# Editing a minibinder against ribosomal RNA small subunit methyltransferase C

The target is ribosomal RNA small subunit methyltransferase C from Alteromonadaceae.

Target sequence, possibly a single domain: MILSPQSQLLERNIALFDEGQWAFINPSDAYFLDGLKSQEVTVIHQYFDIFAECVRVIPSASFDSRDITSKGFEVSQKVGNHTHIFTPFVALEKSHTDVMISLPKAKTHFQMLLRMAASMVGQNGRIHVVGENKGGIKSAAKLMQQYGATQKVDSARHCSLITVIVEAPHLAFEAEAWIDTNTYAVEGTSWKVASMPGVFSYKELDAGTELLLEKLSTSLSGDVLDFACGAGVIASYIMLKYPHLKLHLTDVSALAIYCSALTLAENQLAATLYAADGLHGMTNKVQHIVTNPPFHTGIKTDYTVTKRFISDAKARLTRGGTMQMVANRFLPYPGLLSEHFQTVYTTAQTSQFSVYQATL

Starting minibinder: MARRSSSERQREQRERAIEIARSLAKKAARRGGGDEEGIEQAMLEELKRRGISLTPAMIKFFLKLIRLQAKRAKRR

Here is the predicted structure of the unmutated complex.
């Protein structure tokens, strides 16, 4: 097991952690924290994969969407001196002296995490950010300057470590301020979708998802899984159009699970939500999978994750079951799907996307 | 308006002061990280000489950075 480049930079600066009350937001691997096991540390995870690796005894978590309120949810486990929390957000105030953020991909997601961290440390507390140099660290540093004095601490392994000393008086974090609710309409169905920074297709209906819904199979029956559900766009549409189907939603992201619960509630719907790393820890079978999976863009040279997903998806389908998915048209999905499915059709195609239907 | 507000000028002044203090902290750490109280005094005198004012929290953090840099250098 190997530390990520970001965690190698943190290990290089291990003396930084000698003093203070530390929290980590979205650590990039499960292993750096072993160097801090004598210290009480709070670890906030918005992603279930690293959370599950850290706690090791929780392979997945399930939620009735009706039990998730505006206050969010927490799945918490103490491991030695570390408290691991899987949650969309925390509303802790002046609870820590120092917060370490792993830089997220989206600028608005980082803005939300900064505000949350600022509330956690309060005035004169420190927010630290570790991220890849090519991942927007200069833009992140500029955003940090809005909170106070900002200093680059170190760089190595193509990563940078930056700290801001919070100058402003107490800043509250209010999750409601970060929720955006939009109305979408596709094929005669109109519905509301709640989203937050860091959730796929935040504030917008993704063009690939829209195509998938326009060409949605008319023969769905029984149990249907919305894999990588995001804000619950696909599942909520299906439930409104076919109210007798039983929907299951899964995502690795706590923000996605939370937004999906809000989306369902906005449309007078309810479903079971699952937090999991891919399909790990999920054993129930479904008749259909409908998905806009997160790896249809950018991956050109190694399809190991995609092949694993397709194999796992096959294992979760009943005999004669189907998967309908949208993906980047330039990726070799027809061939990959044909390794596991009896028939594969392209049911729609644009210059950028293809919709595939695969039948066992 | 092209004019910066009083608040913006204070932020910019602090940012410049921090950059200078960081540079001074690096130089002090390279010269000899064994006398942390001597390094602190030298840094405070240099900041005062230049008319740079940092909050106690900023000073404490920059001293921590000097110690961190010294510890990295001693670890080979």

None of these binders has been made or assayed; all structures and outcomes are predictions.

## Round 1: Ala57→Glu

In the presence of Ala57→Glu, predicted binding to the target is diminished. Ala57, in the binder's third helix, rests against target Asn124, and with glutamate the binder can no longer be placed reliably. A longer, charged side chain may be hard to accommodate in this design. The starting sequence remains the running best.

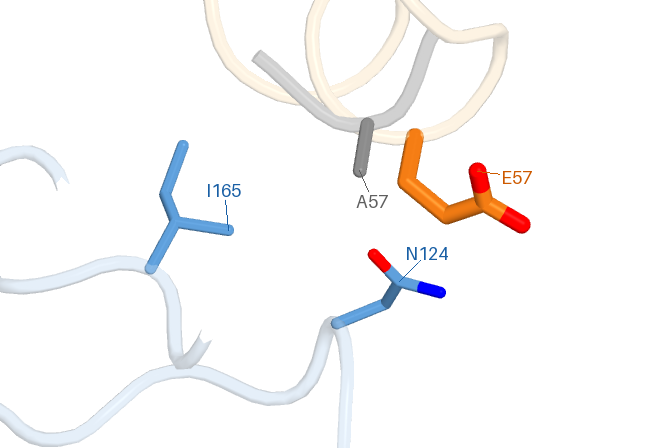
Ala57→Glu beside target Asn124 and Ile165, with the old side chain gray, the new one orange and target residues blue. The close-ups each come from a single predicted structure, whose polar contacts are dashed; the description keeps to bonds found in a majority of the models.

## Round 2: Arg14→Tyr/Leu68→Phe/Arg75→Met

For Arg14→Tyr/Leu68→Phe/Arg75→Met, the computed effect on binding is unfavorable. Beforehand, Arg14 in the first helix forms a salt bridge with target Glu167, Leu68 lies against target Asn13, Ala15 and Leu16, and Arg75 grazes target Ile14. The variant has no dependable pose. Lost charge pairing or aromatic crowding could be responsible, but the edits cannot be judged separately, and none is kept.

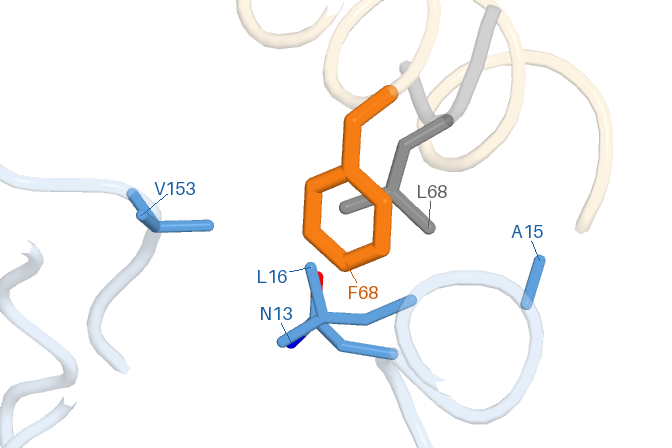
Leu68→Phe, overlaid on the earlier design's pose, with target Asn13, Ala15, Leu16 and Val153.

## Round 3: Met58→His

Where Met58→His is made, the binder's predicted affinity climbs. Methionine in the third helix touches target Ala149 and Ile165; histidine retains only Ile165. Meanwhile, in the first helix, binder Glu15 settles against target Ala149 and binder Arg11 hydrogen-bonds to the backbone of target Gln145. The benefit may therefore be indirect, arising from how that helix sits. This design becomes the running best.

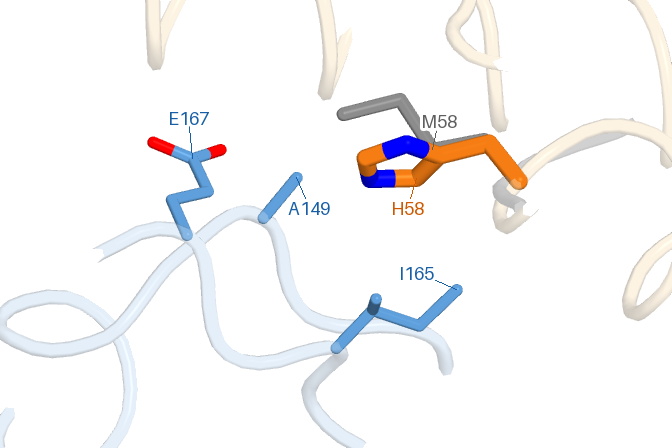
Met58→His with target Ala149, Ile165 and Glu167.

## Round 4: Ile18→Phe/Glu19→Lys

For Ile18→Phe/Glu19→Lys, modelled affinity is essentially unaltered. Ile18, in the first helix, only skims target Ala149, Thr150 and Gln151, whereas the larger phenylalanine packs against Gln151. Binder Glu19 has no stable partner, and lysine just reaches the same glutamine. These additions seem too modest to matter, and neither is carried forward.

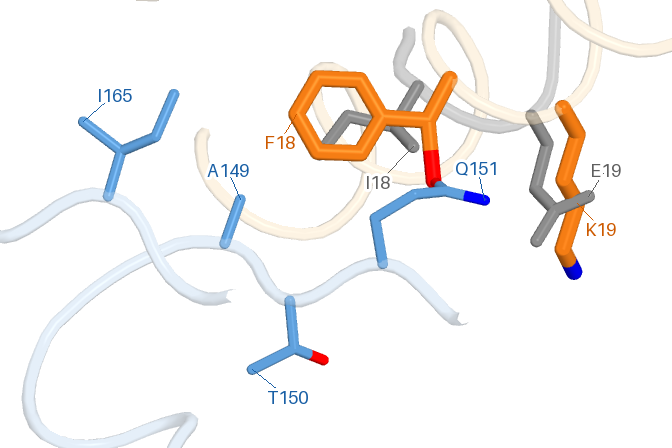
Ile18→Phe/Glu19→Lys with target Ala149, Thr150, Gln151 and Ile165.

## Round 5: Leu68→Ile

With Leu68→Ile present, predicted binding appears unaffected. Isoleucine, which branches closer to the backbone, keeps target Ala15 and Leu16 but gives up Asn13. Elsewhere, binder Phe61 gains target Leu16, while binder Arg14 stops packing against target Glu167. Gains and losses plausibly balance, and the running best keeps leucine.

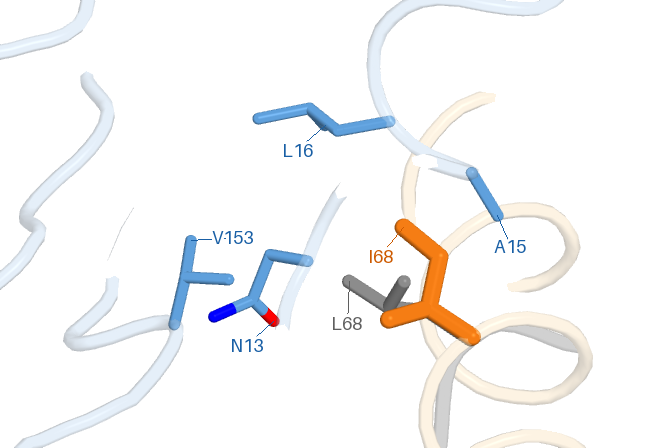
Leu68→Ile with target Asn13, Ala15, Leu16 and Val153.

## Round 6: Lys64→Ile/Leu68→Ser

The expected effect of Lys64→Ile/Leu68→Ser is favorable for binding. Lys64, in the third helix, hydrogen-bonds to the backbone of target Leu16 and Glu19 and leans on Leu16; isoleucine simply rests against target Glu19. The small Ser68 retains only Ala15 of leucine's target partners.

Binder Phe61 gains target Val153, but binder Arg14, Leu65 and Arg72 lose packing against target Glu167, Gln151 and Asp154, respectively. These mostly lost contacts do not explain the improvement. Both edits enter the running best.

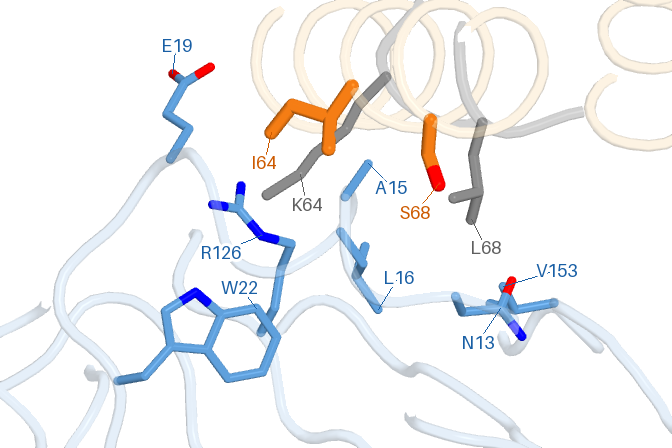
Lys64→Ile/Leu68→Ser with target residues including Asn13, Ala15, Leu16 and Glu19.

## Round 7: Glu15→Lys/Phe61→Tyr

Where Glu15→Lys/Phe61→Tyr is introduced, computed affinity falls. Binder Glu15 touches target Ala149 and hydrogen-bonds to both the backbone and side chain of Thr150. Lysine, whose charged amine cannot accept hydrogen bonds, holds none of these contacts.

Binder Phe61 spans target Leu16 and the strand residues Arg126, His128, Gln151, Val153, Thr163 and Ile165. Tyrosine adds a hydrogen bond to Thr163 but surrenders Leu16, Gln151 and Val153. Binder Arg22 and Ser68 also lose contacts, although Arg14 regains target Glu167. Either the charge reversal or the narrower ring packing could account for the decline, and both edits are dropped.

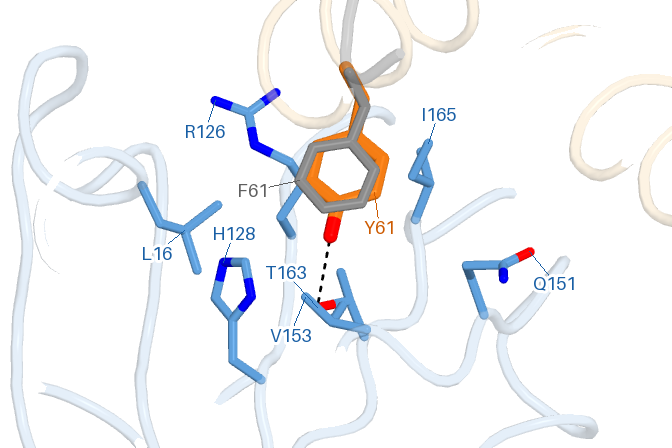
Phe61→Tyr with target Leu16, Arg126, His128, Gln151, Val153, Thr163 and Ile165.

## Round 8: Ser68→Asp/Arg72→Met

For Ser68→Asp/Arg72→Met, predicted affinity is severely compromised. In the running best, Ser68 touches target Ala15. Arg72, a helical turn further on, hydrogen-bonds to target Asn13 and forms a salt bridge with target Asp154, despite lying against the like-charged target Arg12. The variant has no trustworthy placement. Methionine cannot replace that salt bridge, and aspartate may bring charge onto a partly nonpolar patch. Neither edit is kept.

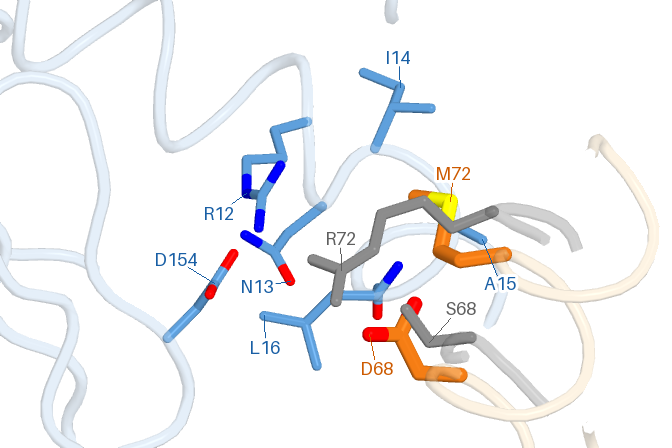
Ser68→Asp/Arg72→Met, overlaid on the earlier design's pose, with target Arg12 through Leu16 and Asp154.

## Round 9: Arg67→Lys

In the presence of Arg67→Lys, modelled binding appears unchanged. Both side chains reach from the third helix to form a salt bridge with target Glu19, suggesting that either positive group serves beside this loop residue. Binder Arg22 picks up target Val153 without evident benefit. The running best retains Arg67.

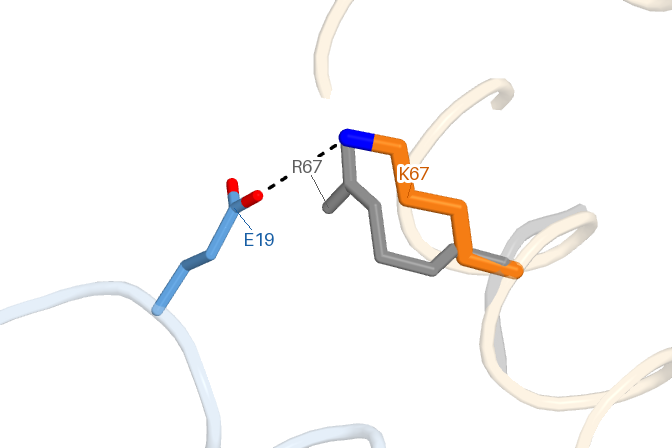
Arg67→Lys with target Glu19.

## Round 10: Ile18→Phe/Met43→Phe/Ser68→Val

For Ile18→Phe/Met43→Phe/Ser68→Val, the predicted effect on binding is favorable. Binder position 18 trades target Gln151 for Ala149, while position 43, in the second helix, makes no lasting target contact before or after. Valine extends serine's contact with target Ala15 to Asn13 and Leu16. Binder Arg72 regains packing against target Asp154, and binder Arg22 moves its hydrogen bond from the backbone of target Lys152 to Gln151.

Restored nonpolar coverage of the target helix is a plausible cause, though no edit is isolated. All three join the running best.

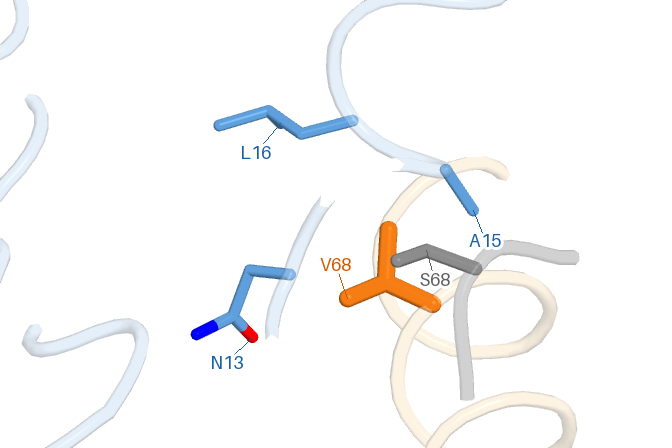
Ser68→Val with target Asn13, Ala15 and Leu16.

## Round 11: Arg22→Lys/Phe61→Met

Where Arg22→Lys/Phe61→Met is made, expected affinity declines. Lys22 does not maintain arginine's hydrogen bond to target Gln151. Met61 keeps target Gln151, Thr163 and Ile165 and adds Val164, but leaves Arg126, His128 and Val153.

The binder shifts: its Ala57 moves from target Asn124 to Glu167, its His58 and Lys60 gain contacts, and it loses the Arg14 salt bridge and the Phe18 contact with target Ala149. A flexible chain may locate the helix less well than a flat ring, although the lysine could contribute. The running best stands.

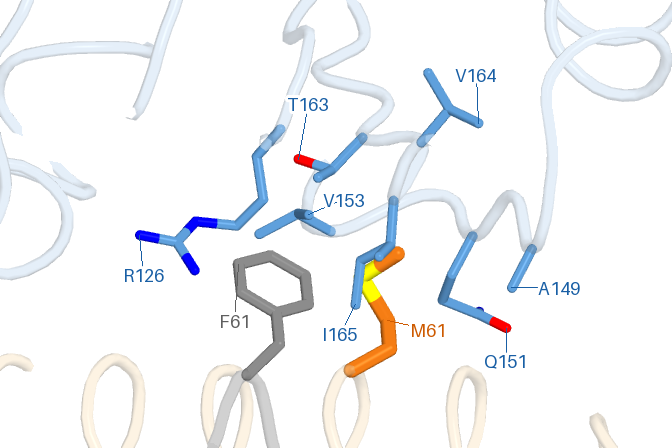
Phe61→Met with target residues including Arg126, Val153, Thr163, Val164 and Ile165.

## Round 12: Phe62→Leu/Leu65→Asp

For Phe62→Leu/Leu65→Asp, computed affinity is greatly compromised. Phe62 and Leu65, in the third helix, cover target Gln151 and Val153, respectively, and no reliable complex emerges once they are replaced. Burying a carboxylate against valine is probably costly, and removing the ring may add to the penalty. Both edits are discarded.

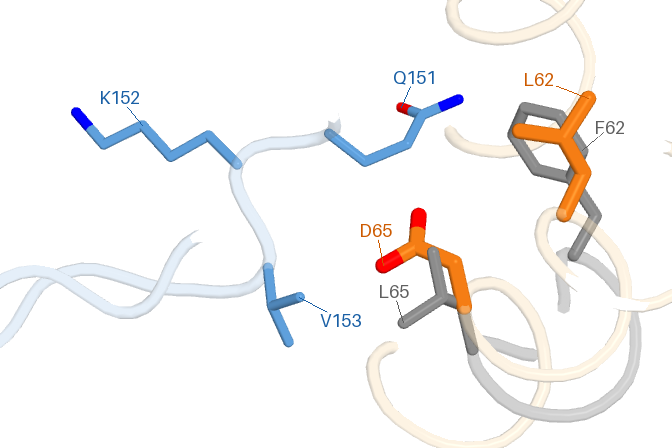
Phe62→Leu/Leu65→Asp, overlaid on the earlier design's pose, with target Gln151, Lys152 and Val153.

## Round 13: Arg22→Glu

With Arg22→Glu present, predicted binding is enhanced. This first-helix arginine hydrogen-bonds to target Gln151, whereas glutamate has no persistent target partner. Target Ala149 gains binder His58 and loses binder Phe18, and the salt bridge from binder Arg14 to target Glu167 disappears.

The contacts offer no clear explanation. Reducing the binder's considerable positive charge might help, but that is conjecture. Glu22 passes into the running best.

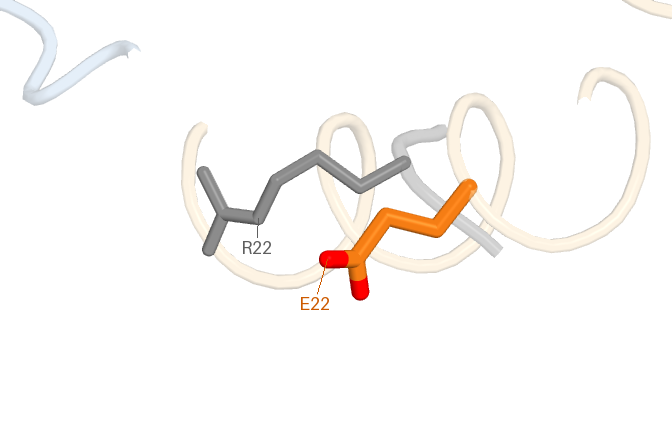
Arg22→Glu, with the old binder overlaid on the new pose and no target residue near enough to draw.

## Round 14: Ala57→Glu

The computed effect of Ala57→Glu is now neutral for binding. Glutamate rests against target Asn124 just as alanine does. The same edit is harmful in round 1, so its cost seems to depend on the surrounding design, with no fixed limit on size or charge here. The running best keeps alanine.

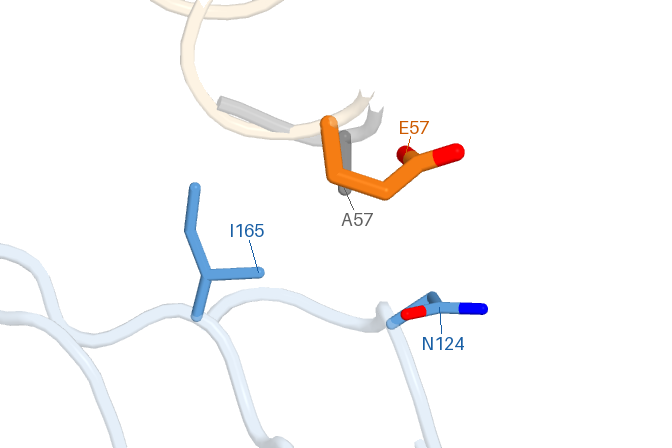
Ala57→Glu with target Asn124 and Ile165.

## Round 15: Ile64→Lys/Arg76→Glu

For Ile64→Lys/Arg76→Glu, predicted affinity is about the same. Ile64 now only brushes target Leu16, Glu19 and Arg126. Lysine recovers packing against Leu16 and the backbone hydrogen bonds to Leu16 and Glu19, while the binder's terminal position 76 has no steady contact in either form. The recovered bonds may merely replace bonds to water. Neither edit is adopted.

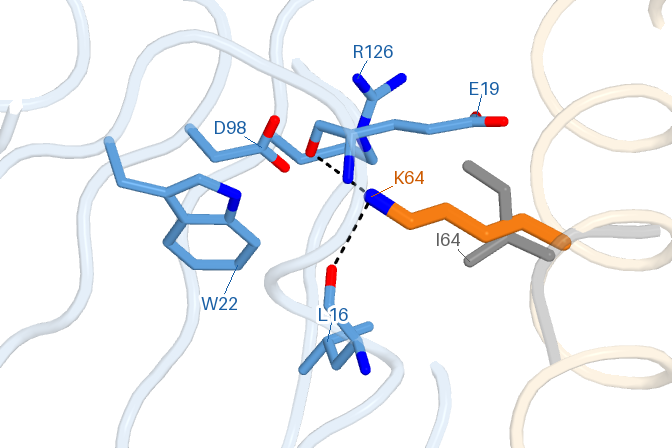
Ile64→Lys with target Leu16, Glu19, Trp22, Asp98 and Arg126.

## What the target asks of a binder

The best design overall comes from round 13 and is predicted to bind far better than the start. It carries Ile18→Phe/Arg22→Glu/Met43→Phe/Met58→His/Lys64→Ile/Leu68→Val, and its interface is modelled with confidence.

Final sequence: MARRSSSERQREQRERAFEIAESLAKKAARRGGGDEEGIEQAFLEELKRRGISLTPAHIKFFLILIRVQAKRAKRR

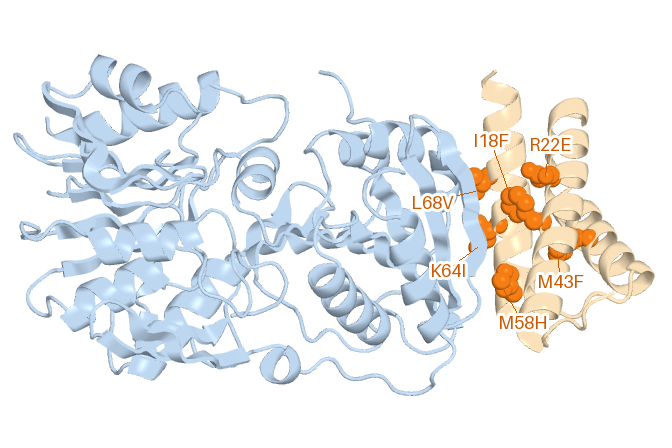
The final complex, with the target pale blue, the binder pale orange and side chains that differ from the start as orange spheres.

The predictions favor a third helix that lays a largely nonpolar face across the target's strands. At its center, Phe61 covers target Arg126, His128, Val153, Thr163 and Ile165. Beside it, Phe62 meets target Gln151, as does Phe18 from the first helix, and Leu65 meets target Val153. Histidine is preferred to methionine at binder position 58. Against target Asn13, Ala15 and Leu16, an aliphatic residue such as valine suits position 68, although serine also appears in an improved design.

Around this core, the favored designs keep positive side chains: arginine or lysine at position 67 for target Glu19, Lys71 for target Asp18, and Arg72 for target Asp154 and Asn13. Position 22, however, does better with glutamate than arginine, and positions 57 and 64 tolerate the changes tried in the final design.

The predictions argue most strongly against aspartate at position 65 or 68 and the accompanying loss of Phe62 or Arg72. They also disfavor tyrosine or methionine in place of Phe61. Each of these cautions rests on paired edits, so the safest course is to preserve the nonpolar core and its flanking salt bridges together.